# Side-chain substitutions in a minibinder against truncated hemoglobin GlbO

The surface that the starting minibinder covered on the group 2 truncated hemoglobin GlbO was a largely nonpolar patch, formed by the end of a helix and the following loop and bordered by arginines. All structures and outcomes here were computed, with no binding measurement to back them.

Target sequence: MSQMSVEELYEHLGEDQLQRLIAAFYSRVKSDDILRPMYPADDFSGAEYRLKEFLVYRLGGPQRYLEERGHPALRMRHAPFAIDQSARDRWIELMNQAMLEVDLPTEAAEILKSFFDQMATFLINRAG

Starting binder, 63 residues: PFAFADYMTKDELRKQFLEVLEFGKKQEPKNAEIYEEGKKKIKKSKSKREMVKITAEVYRQLQ

Predicted structure:
């Protein structure tokens, strides 16, 4: 029994399940007191689309993200926003709740959790 | 990336970029000169577009 890599997850989850995951996540962000203010009021659906396309790309799916936005440059894209430990922890909390809601296969959920933990920590850019 | 900064004022964007570069300097002492030079350019910048270009160049030098 071999463990899947993060780049193999798209093949196992598919486009629709990833869309459901990201939709569940953003439904929680919409009412969150920490995260909601970091999003422009009139571009919330755009943020949802961009995260879904980024995830599709990172998990080994179609590379539409690269074609539309180029290389991710995540630190630059997040630089104007104050991402401290509390913002990072809330993002992870809401994403974990979304993963439970959409009932991901156990192995895929564990791989995604590790990936999200590492990515969210990498993007911390303020002491708090 | 440029779209997500549209609603910030020039002064607020300057503040945010100075804070993120100072945080980076403290986290990565070996790159302190790159971060500090970026901060100097941000302080002198006259437009949001210029500040975005300066900050993007800082991160490009760190790769």
């Amino acid at each position: 029994m071999s463990q899947m890599s993060v780049e193999e997850l798209y093949e196992h989850l598919g486009e629709d399940q990833l869309q459901r995951l990201i939709a569940a996540f953003y439904s929680r962000v919409k009412s969150d007191d920490i995260l909601r203010p970091m999003y422009p009021a009139d571009d919330f659906s755009g943020a949802e689309y961009r995260l879904k396309e980024f995830l599709v790309y990172r998990l080994g799916g179609p590379q539409r993200y690269l074609e539309e936005r180029g290389h991710p440059a995540l630190r630059m894209r997040h630089a104007p926003f104050a991402i401290d430990q509390s913002a990072r922890d809330r993002w992870i909390e809401l994403m974990n709740q979304a993963m439970l809601e959409v009932d991901l296969p156990t192995e895929a959920a564990e791989i995604l959790k590790s990936f999200f933990d590492q990515m969210a920590t990498f993007l911390i850019n303020r002491a708090g | 990336p440029f779209a997500f900064a549209d609603y910030m004022t020039k002064d607020e964007l300057r503040k945010q970029f100075l804070e993120v570069l100072e945080f980076g300097k403290k986290q990565e002492p070996k790159n302190a000169e790159i971060y500090e030079e970026g901060k100097k350019k941000i302080k002198k910048s006259k437009s949001k577009r210029e500040m975005v270009k300066i900050t993007a160049e800082v991160y490009r030098q760190l790769q």

The binder's N-terminal loop and first helix gathered around target Ala79, Pro80 and Phe81. That helix also ran along the target loop from Ile124 to Ala127, while the third helix covered target Arg75 and Met76. Each step was made on the best design so far, the incumbent, and compared with it.

1. F4Y left the ranking about the same. In the binder's N-terminal loop, Phe4 had rested against target Arg77, Pro80 and Phe81. Tyrosine added a hydrogen bond to the Arg77 backbone but gave up Pro80, and binder Tyr7 lost touch with target Pro40. The gain and losses may have cancelled, and the starting design stayed the incumbent.

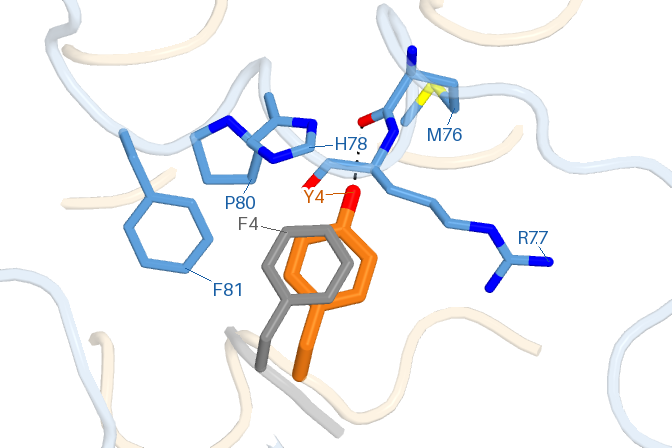
F4Y near target Arg77, Pro80 and Phe81, with the old side chain gray, the new one orange and target residues blue. Each close-up shows one of several predicted models, with close polar atoms joined by dashes; the text counts only contacts that most of the models share.

2. F17M ranked far lower. Phe17, on the binder's first helix, had covered target Met76, Ala79 and Pro80, whereas the methionine variant could not be placed reliably. A flexible chain was probably a poor stand-in for a broad, rigid ring on this nonpolar surface.

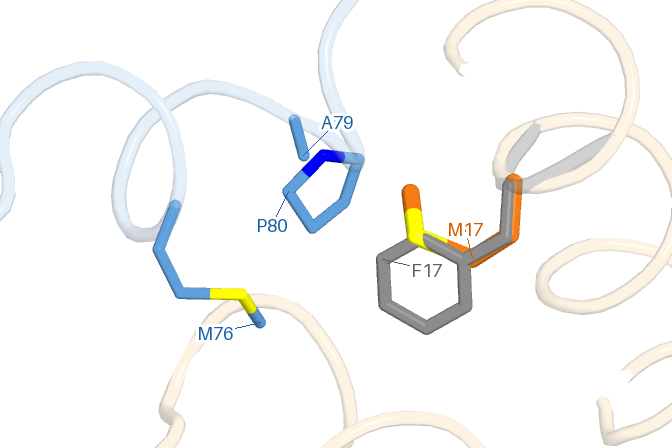
F17M laid onto the earlier pose, beside target Met76, Ala79 and Pro80.

3. Q16L was predicted to destabilize the complex severely. Gln16, also on the first helix, had lain against target Pro80 and hydrogen-bonded to target Arg126. The variant had no dependable binding mode. Leucine's side chain cannot form hydrogen bonds, which suggested that the amide mattered.

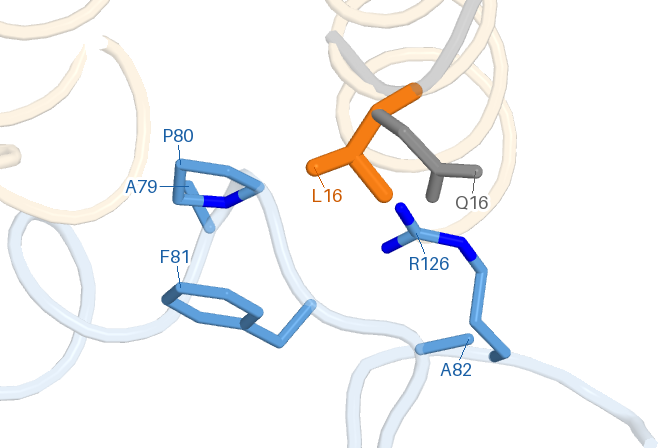
Q16L overlaid on the earlier pose, with target Pro80 and Arg126.

4. V20I was expected to hurt badly. Binder Val20 had sat on the first helix against target Ala79 and Asn125, and with isoleucine the binder's position became uncertain. So large an effect from one added carbon pointed to a tight space.

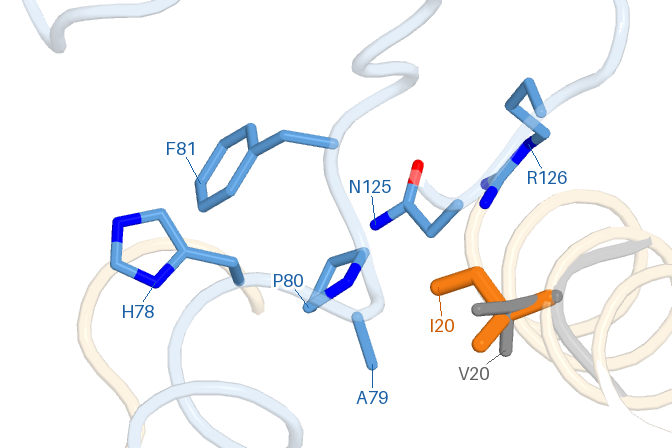
V20I superimposed on the earlier pose, near target Ala79 and Asn125.

5. V20K also ranked far lower. Valine's fit against target Ala79 and Asn125 again gave way to an unresolved arrangement. Lysine may have been too long for the site, with the added cost of partly burying a charge.

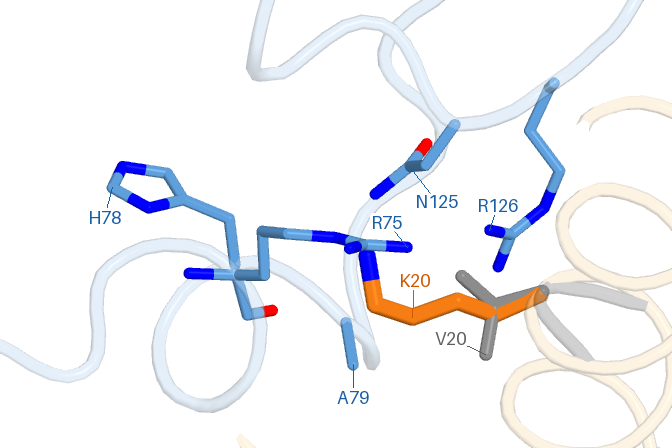
V20K laid onto the earlier pose, among target Arg75, Ala79, Asn125 and Arg126.

6. With I54A, the design fell far down the ranking. Ile54, on the binder's third helix, had made no lasting contact with the target, yet the variant yielded no convincing complex. Contacts did not explain this; the isoleucine may have supported the binder's own fold.

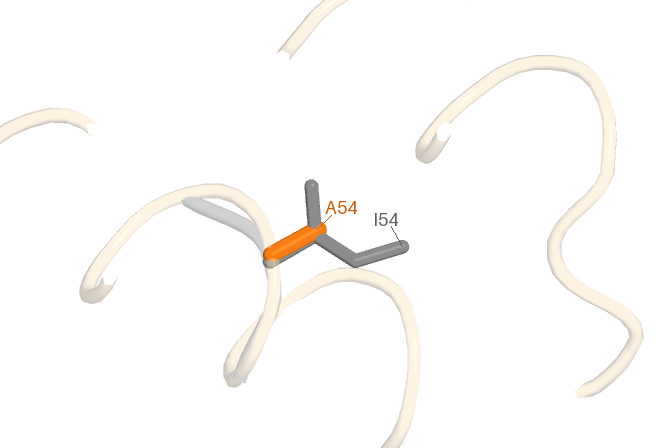
I54A overlaid on the earlier pose, with no target residue near enough to draw.

7. A3M and F4Y together ranked higher and were carried forward. In the binder's loop, Ala3 had lacked a steady partner, and Met3 only grazed target Asp43. Tyr4 brushed target Arg77 and Phe81, where Phe4 had packed against those residues and Pro80. Such light contacts hardly explained the gain. Since F4Y alone had been neutral, the methionine probably contributed, either by itself or through the combination.

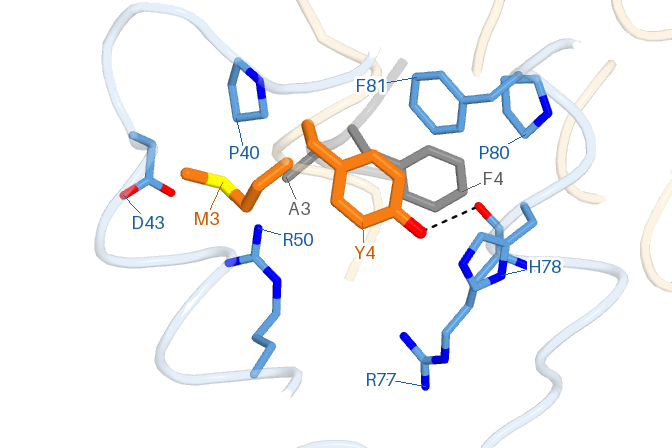
A3M and F4Y with target Asp43, Arg77, Pro80 and Phe81.

8. Q16D was expected to hurt a great deal. The glutamine's contacts with target Pro80 and Arg126 were replaced by no trustworthy placement at all. Aspartate might seem a natural partner for arginine, but it is shorter and lacks the amide's donor group. Taken with Q16L, this implied a need for glutamine's particular reach and hydrogen bonding.

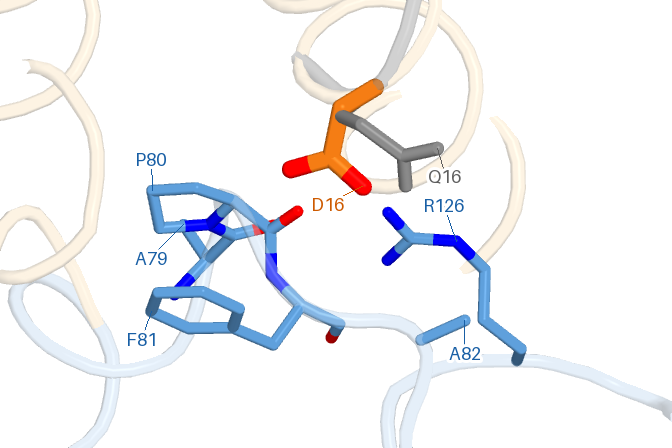
Q16D superimposed on the earlier pose, beside target Pro80 and Arg126.

9. V20A was predicted to stabilize the complex and joined the incumbent. Ala20 kept valine's contact with target Ala79 but not with Asn125, and binder Phe17 came away from target Met76. The design thus improved while losing contacts. Given the isoleucine and lysine results, a small side chain plausibly let the helix settle with less crowding.

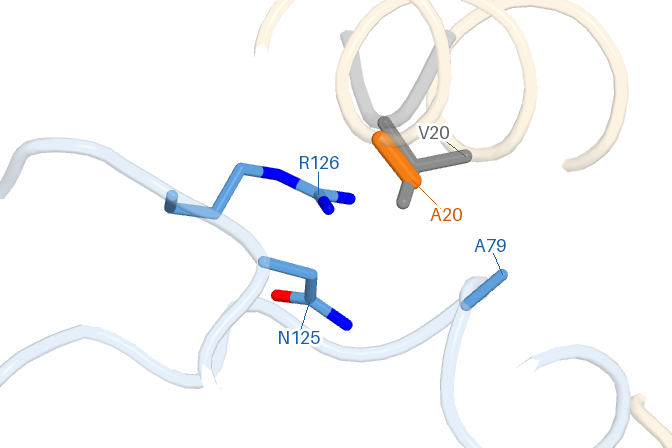
V20A next to target Ala79, Asn125 and Arg126.

10. F17Y ranked lower. Either ring lay against target Ala79 and Pro80, so the contacts offered no clear cause. The added hydroxyl may have been shielded from water without finding a hydrogen-bond partner.

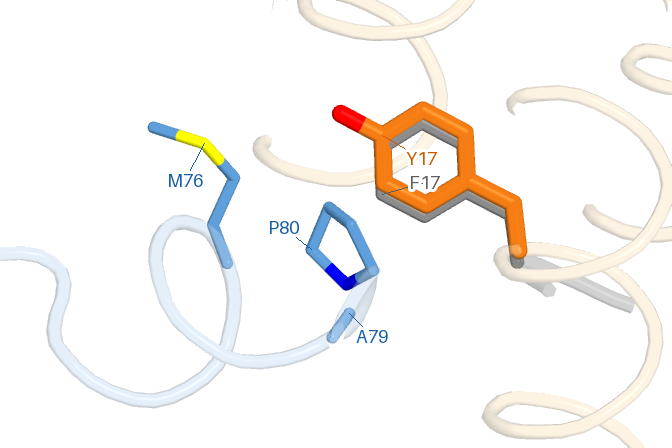
F17Y with target Met76, Ala79 and Pro80.

11. P1F was expected to help, and it was kept. Proline at the binder's N-terminus had had no stable hold on the target. Phe1 nestled among target Leu35, His78, Ile83, Ala87 and Trp91, and made backbone hydrogen bonds to target Tyr26, Tyr39 and His78. Binder Phe2 also gained packing against target Leu51 and Phe54 and a backbone hydrogen bond to His78. The new ring appeared to anchor the whole terminus in a mostly hydrophobic pocket.

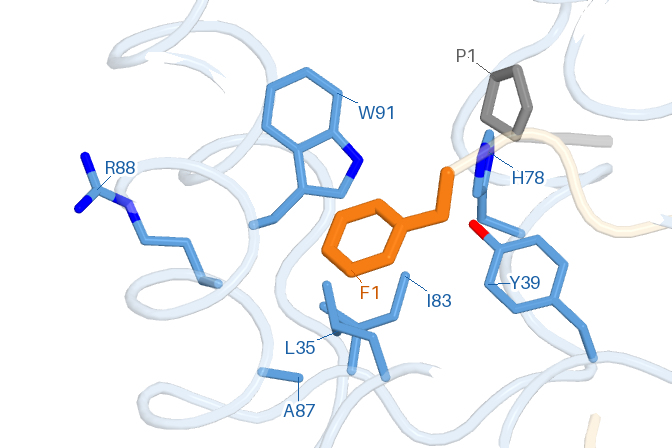
P1F among target Leu35, His78, Ile83, Ala87 and Trp91.

12. A56M was predicted to destabilize the complex. On the binder's third helix, alanine had already touched target Met76, and methionine reached no further partner. The extra length probably brought crowding or a cost in flexibility with nothing in return.

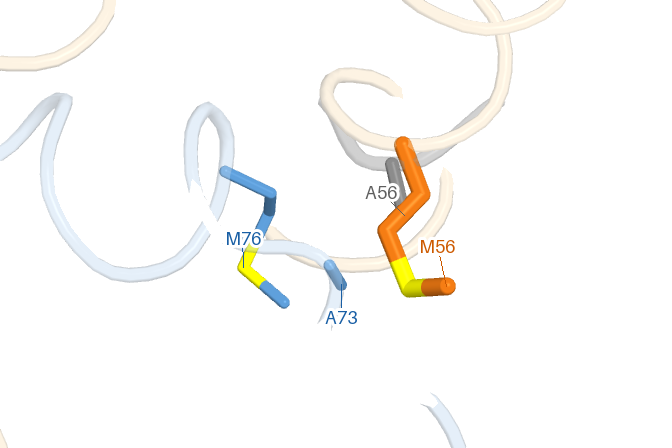
A56M beside target Ala73 and Met76.

13. F2G ranked below the incumbent. Binder Phe2 had been surrounded by target Arg50, Leu51, Phe54, Leu74 and His78; glycine retained only a backbone hydrogen bond to Arg50, losing the one to His78. Binder Phe1 traded target Leu35 and Ala87 for Leu123, and binder Tyr4 lost a backbone hydrogen bond it had by then formed with target Asp43. The ring seemed both to fill space and to steady its neighbours.

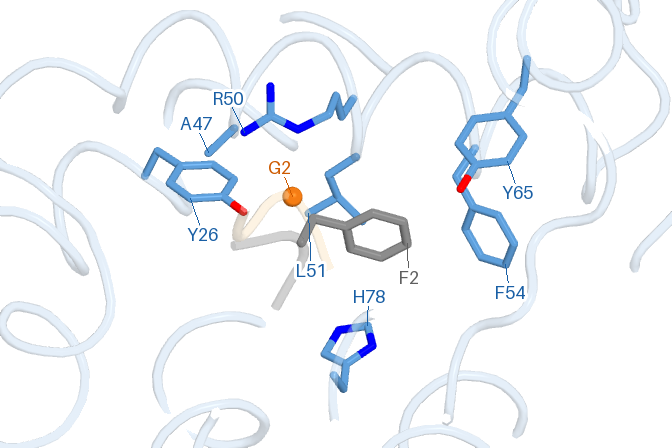
F2G with target Arg50, Leu51, Phe54 and His78.

14. Y4S ranked higher, giving a new incumbent. Serine preserved the backbone hydrogen bond to target Asp43 and shed tyrosine's packing against target Arg50. Lost packing does not itself explain a gain, but with the terminus now anchored, a small polar residue may have suited this loop better than a bulky ring.

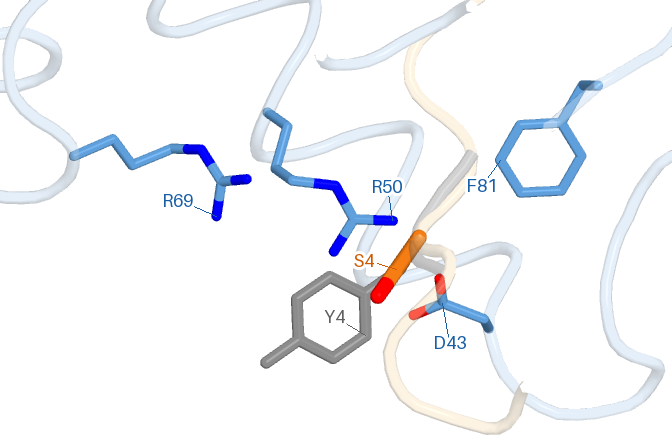
Y4S near target Asp43, Arg50 and Phe81.

15. F2L was expected to hurt. Leucine held the backbone hydrogen bonds to target Arg50 and His78 and much of the packing, but fell short of target Tyr65 and Leu74, which phenylalanine had reached. Binder Phe1 also lost its backbone hydrogen bond to His78 and its contact with target Ala87. Hydrophobicity apparently was not enough without the ring's size and shape.

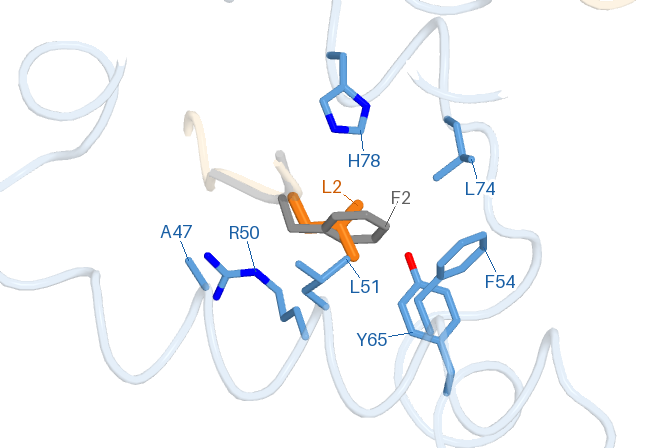
F2L among target Leu51, Phe54, Tyr65, Leu74 and His78.

16. Q16L combined with E19K ranked far lower. Binder Gln16 had hydrogen-bonded to target Arg126, and Glu19, a helical turn away, had formed a salt bridge with it. The variant docked differently: Leu16 met target Arg90, while Lys19 paired with target Asp33 but lay near Arg90's like charge. Losing the grip on Arg126 was a likely cause, though the share due to E19K could not be separated.

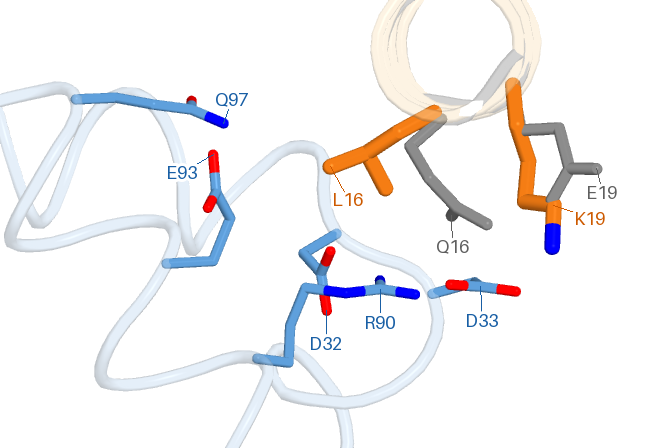
Q16L and E19K, with the old binder laid onto the new pose near target Asp33 and Arg90.

17. A20I was predicted to be strongly destabilizing. Alanine had fitted against target Ala79, while isoleucine once more left the binder without a well-defined position. Even the anchored terminus did not offset it, reinforcing the inference that this site had little room.

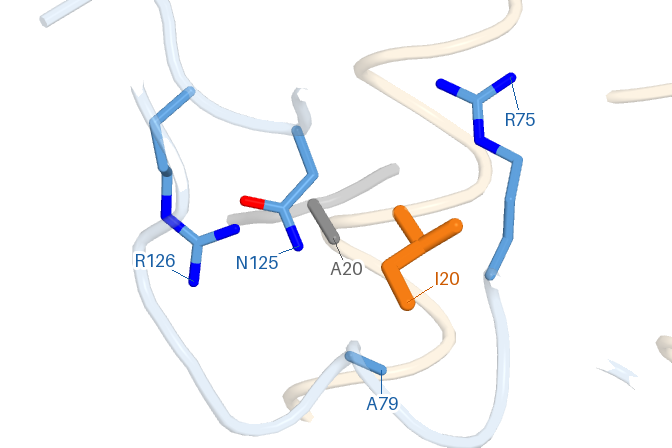
A20I beside target Ala79, Asn125 and Arg126.

18. Pairing S4F with Q16F sent the ranking far lower. Binder Ser4 had made a backbone hydrogen bond to target Asp43, and Gln16 had engaged target Pro80 and Arg126; no credible arrangement emerged with the two phenylalanines. Earlier results made the loss of glutamine a suspect, but either substitution could have contributed.

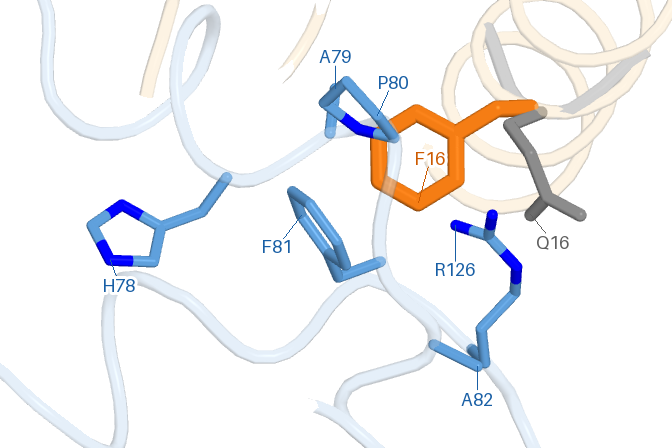
Q16F overlaid on the earlier pose, with target Pro80, Phe81 and Arg126.

19. F1S was expected to hurt severely. Serine kept backbone hydrogen bonds to target Tyr26 and Tyr39 and added a hydrogen bond to target Trp91. However, it lost the backbone bond to target His78 and all of the ring's packing in the pocket. Polar contacts seemingly could not replace that buried nonpolar surface.

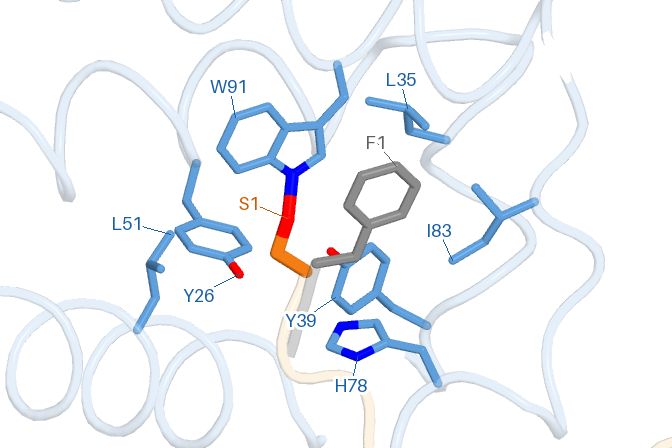
F1S among target Tyr26, Leu35, Tyr39, His78, Ile83 and Trp91.

The best design overall was the incumbent from step 14, which ranked far higher than the start and had a confidently predicted interface. It carried P1F, A3M, F4S (by way of tyrosine) and V20A.

Final sequence: FFMSADYMTKDELRKQFLEALEFGKKQEPKNAEIYEEGKKKIKKSKSKREMVKITAEVYRQLQ

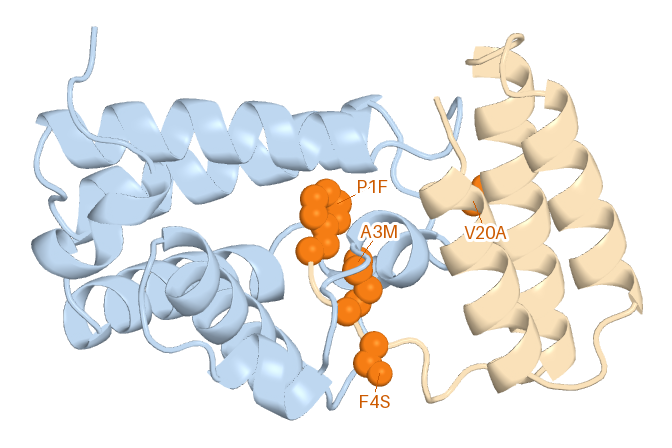
The whole final complex, with the target pale blue, the binder pale orange and side chains that differ from the start as orange spheres.

The predictions favored a binder with an aromatic N-terminus: Phe1 in the pocket lined by target Leu35, Ile83 and Trp91, and Phe2 against target Leu51, Phe54, Tyr65 and Leu74, both secured by backbone hydrogen bonds. Behind that anchor, a small serine was preferred to tyrosine at binder position 4. Binder Met3 ended up against target Met38, Tyr39 and Phe81, although its contribution was never isolated.

On the binder's first helix, they favored phenylalanine at 17 over target Ala79 and Pro80, alanine at 20, and glutamine at 16 to hydrogen-bond with target Arg126. Binder Glu19 supplied a salt bridge to the same arginine but was not varied alone. On the third helix, Ile54 and the small Ala56 were best left in place. The changes predicted to weaken binding, and so the ones to avoid, were removing either N-terminal ring, replacing Gln16 or Phe17, adding bulk at binder positions 20 or 56, and trimming Ile54 to alanine.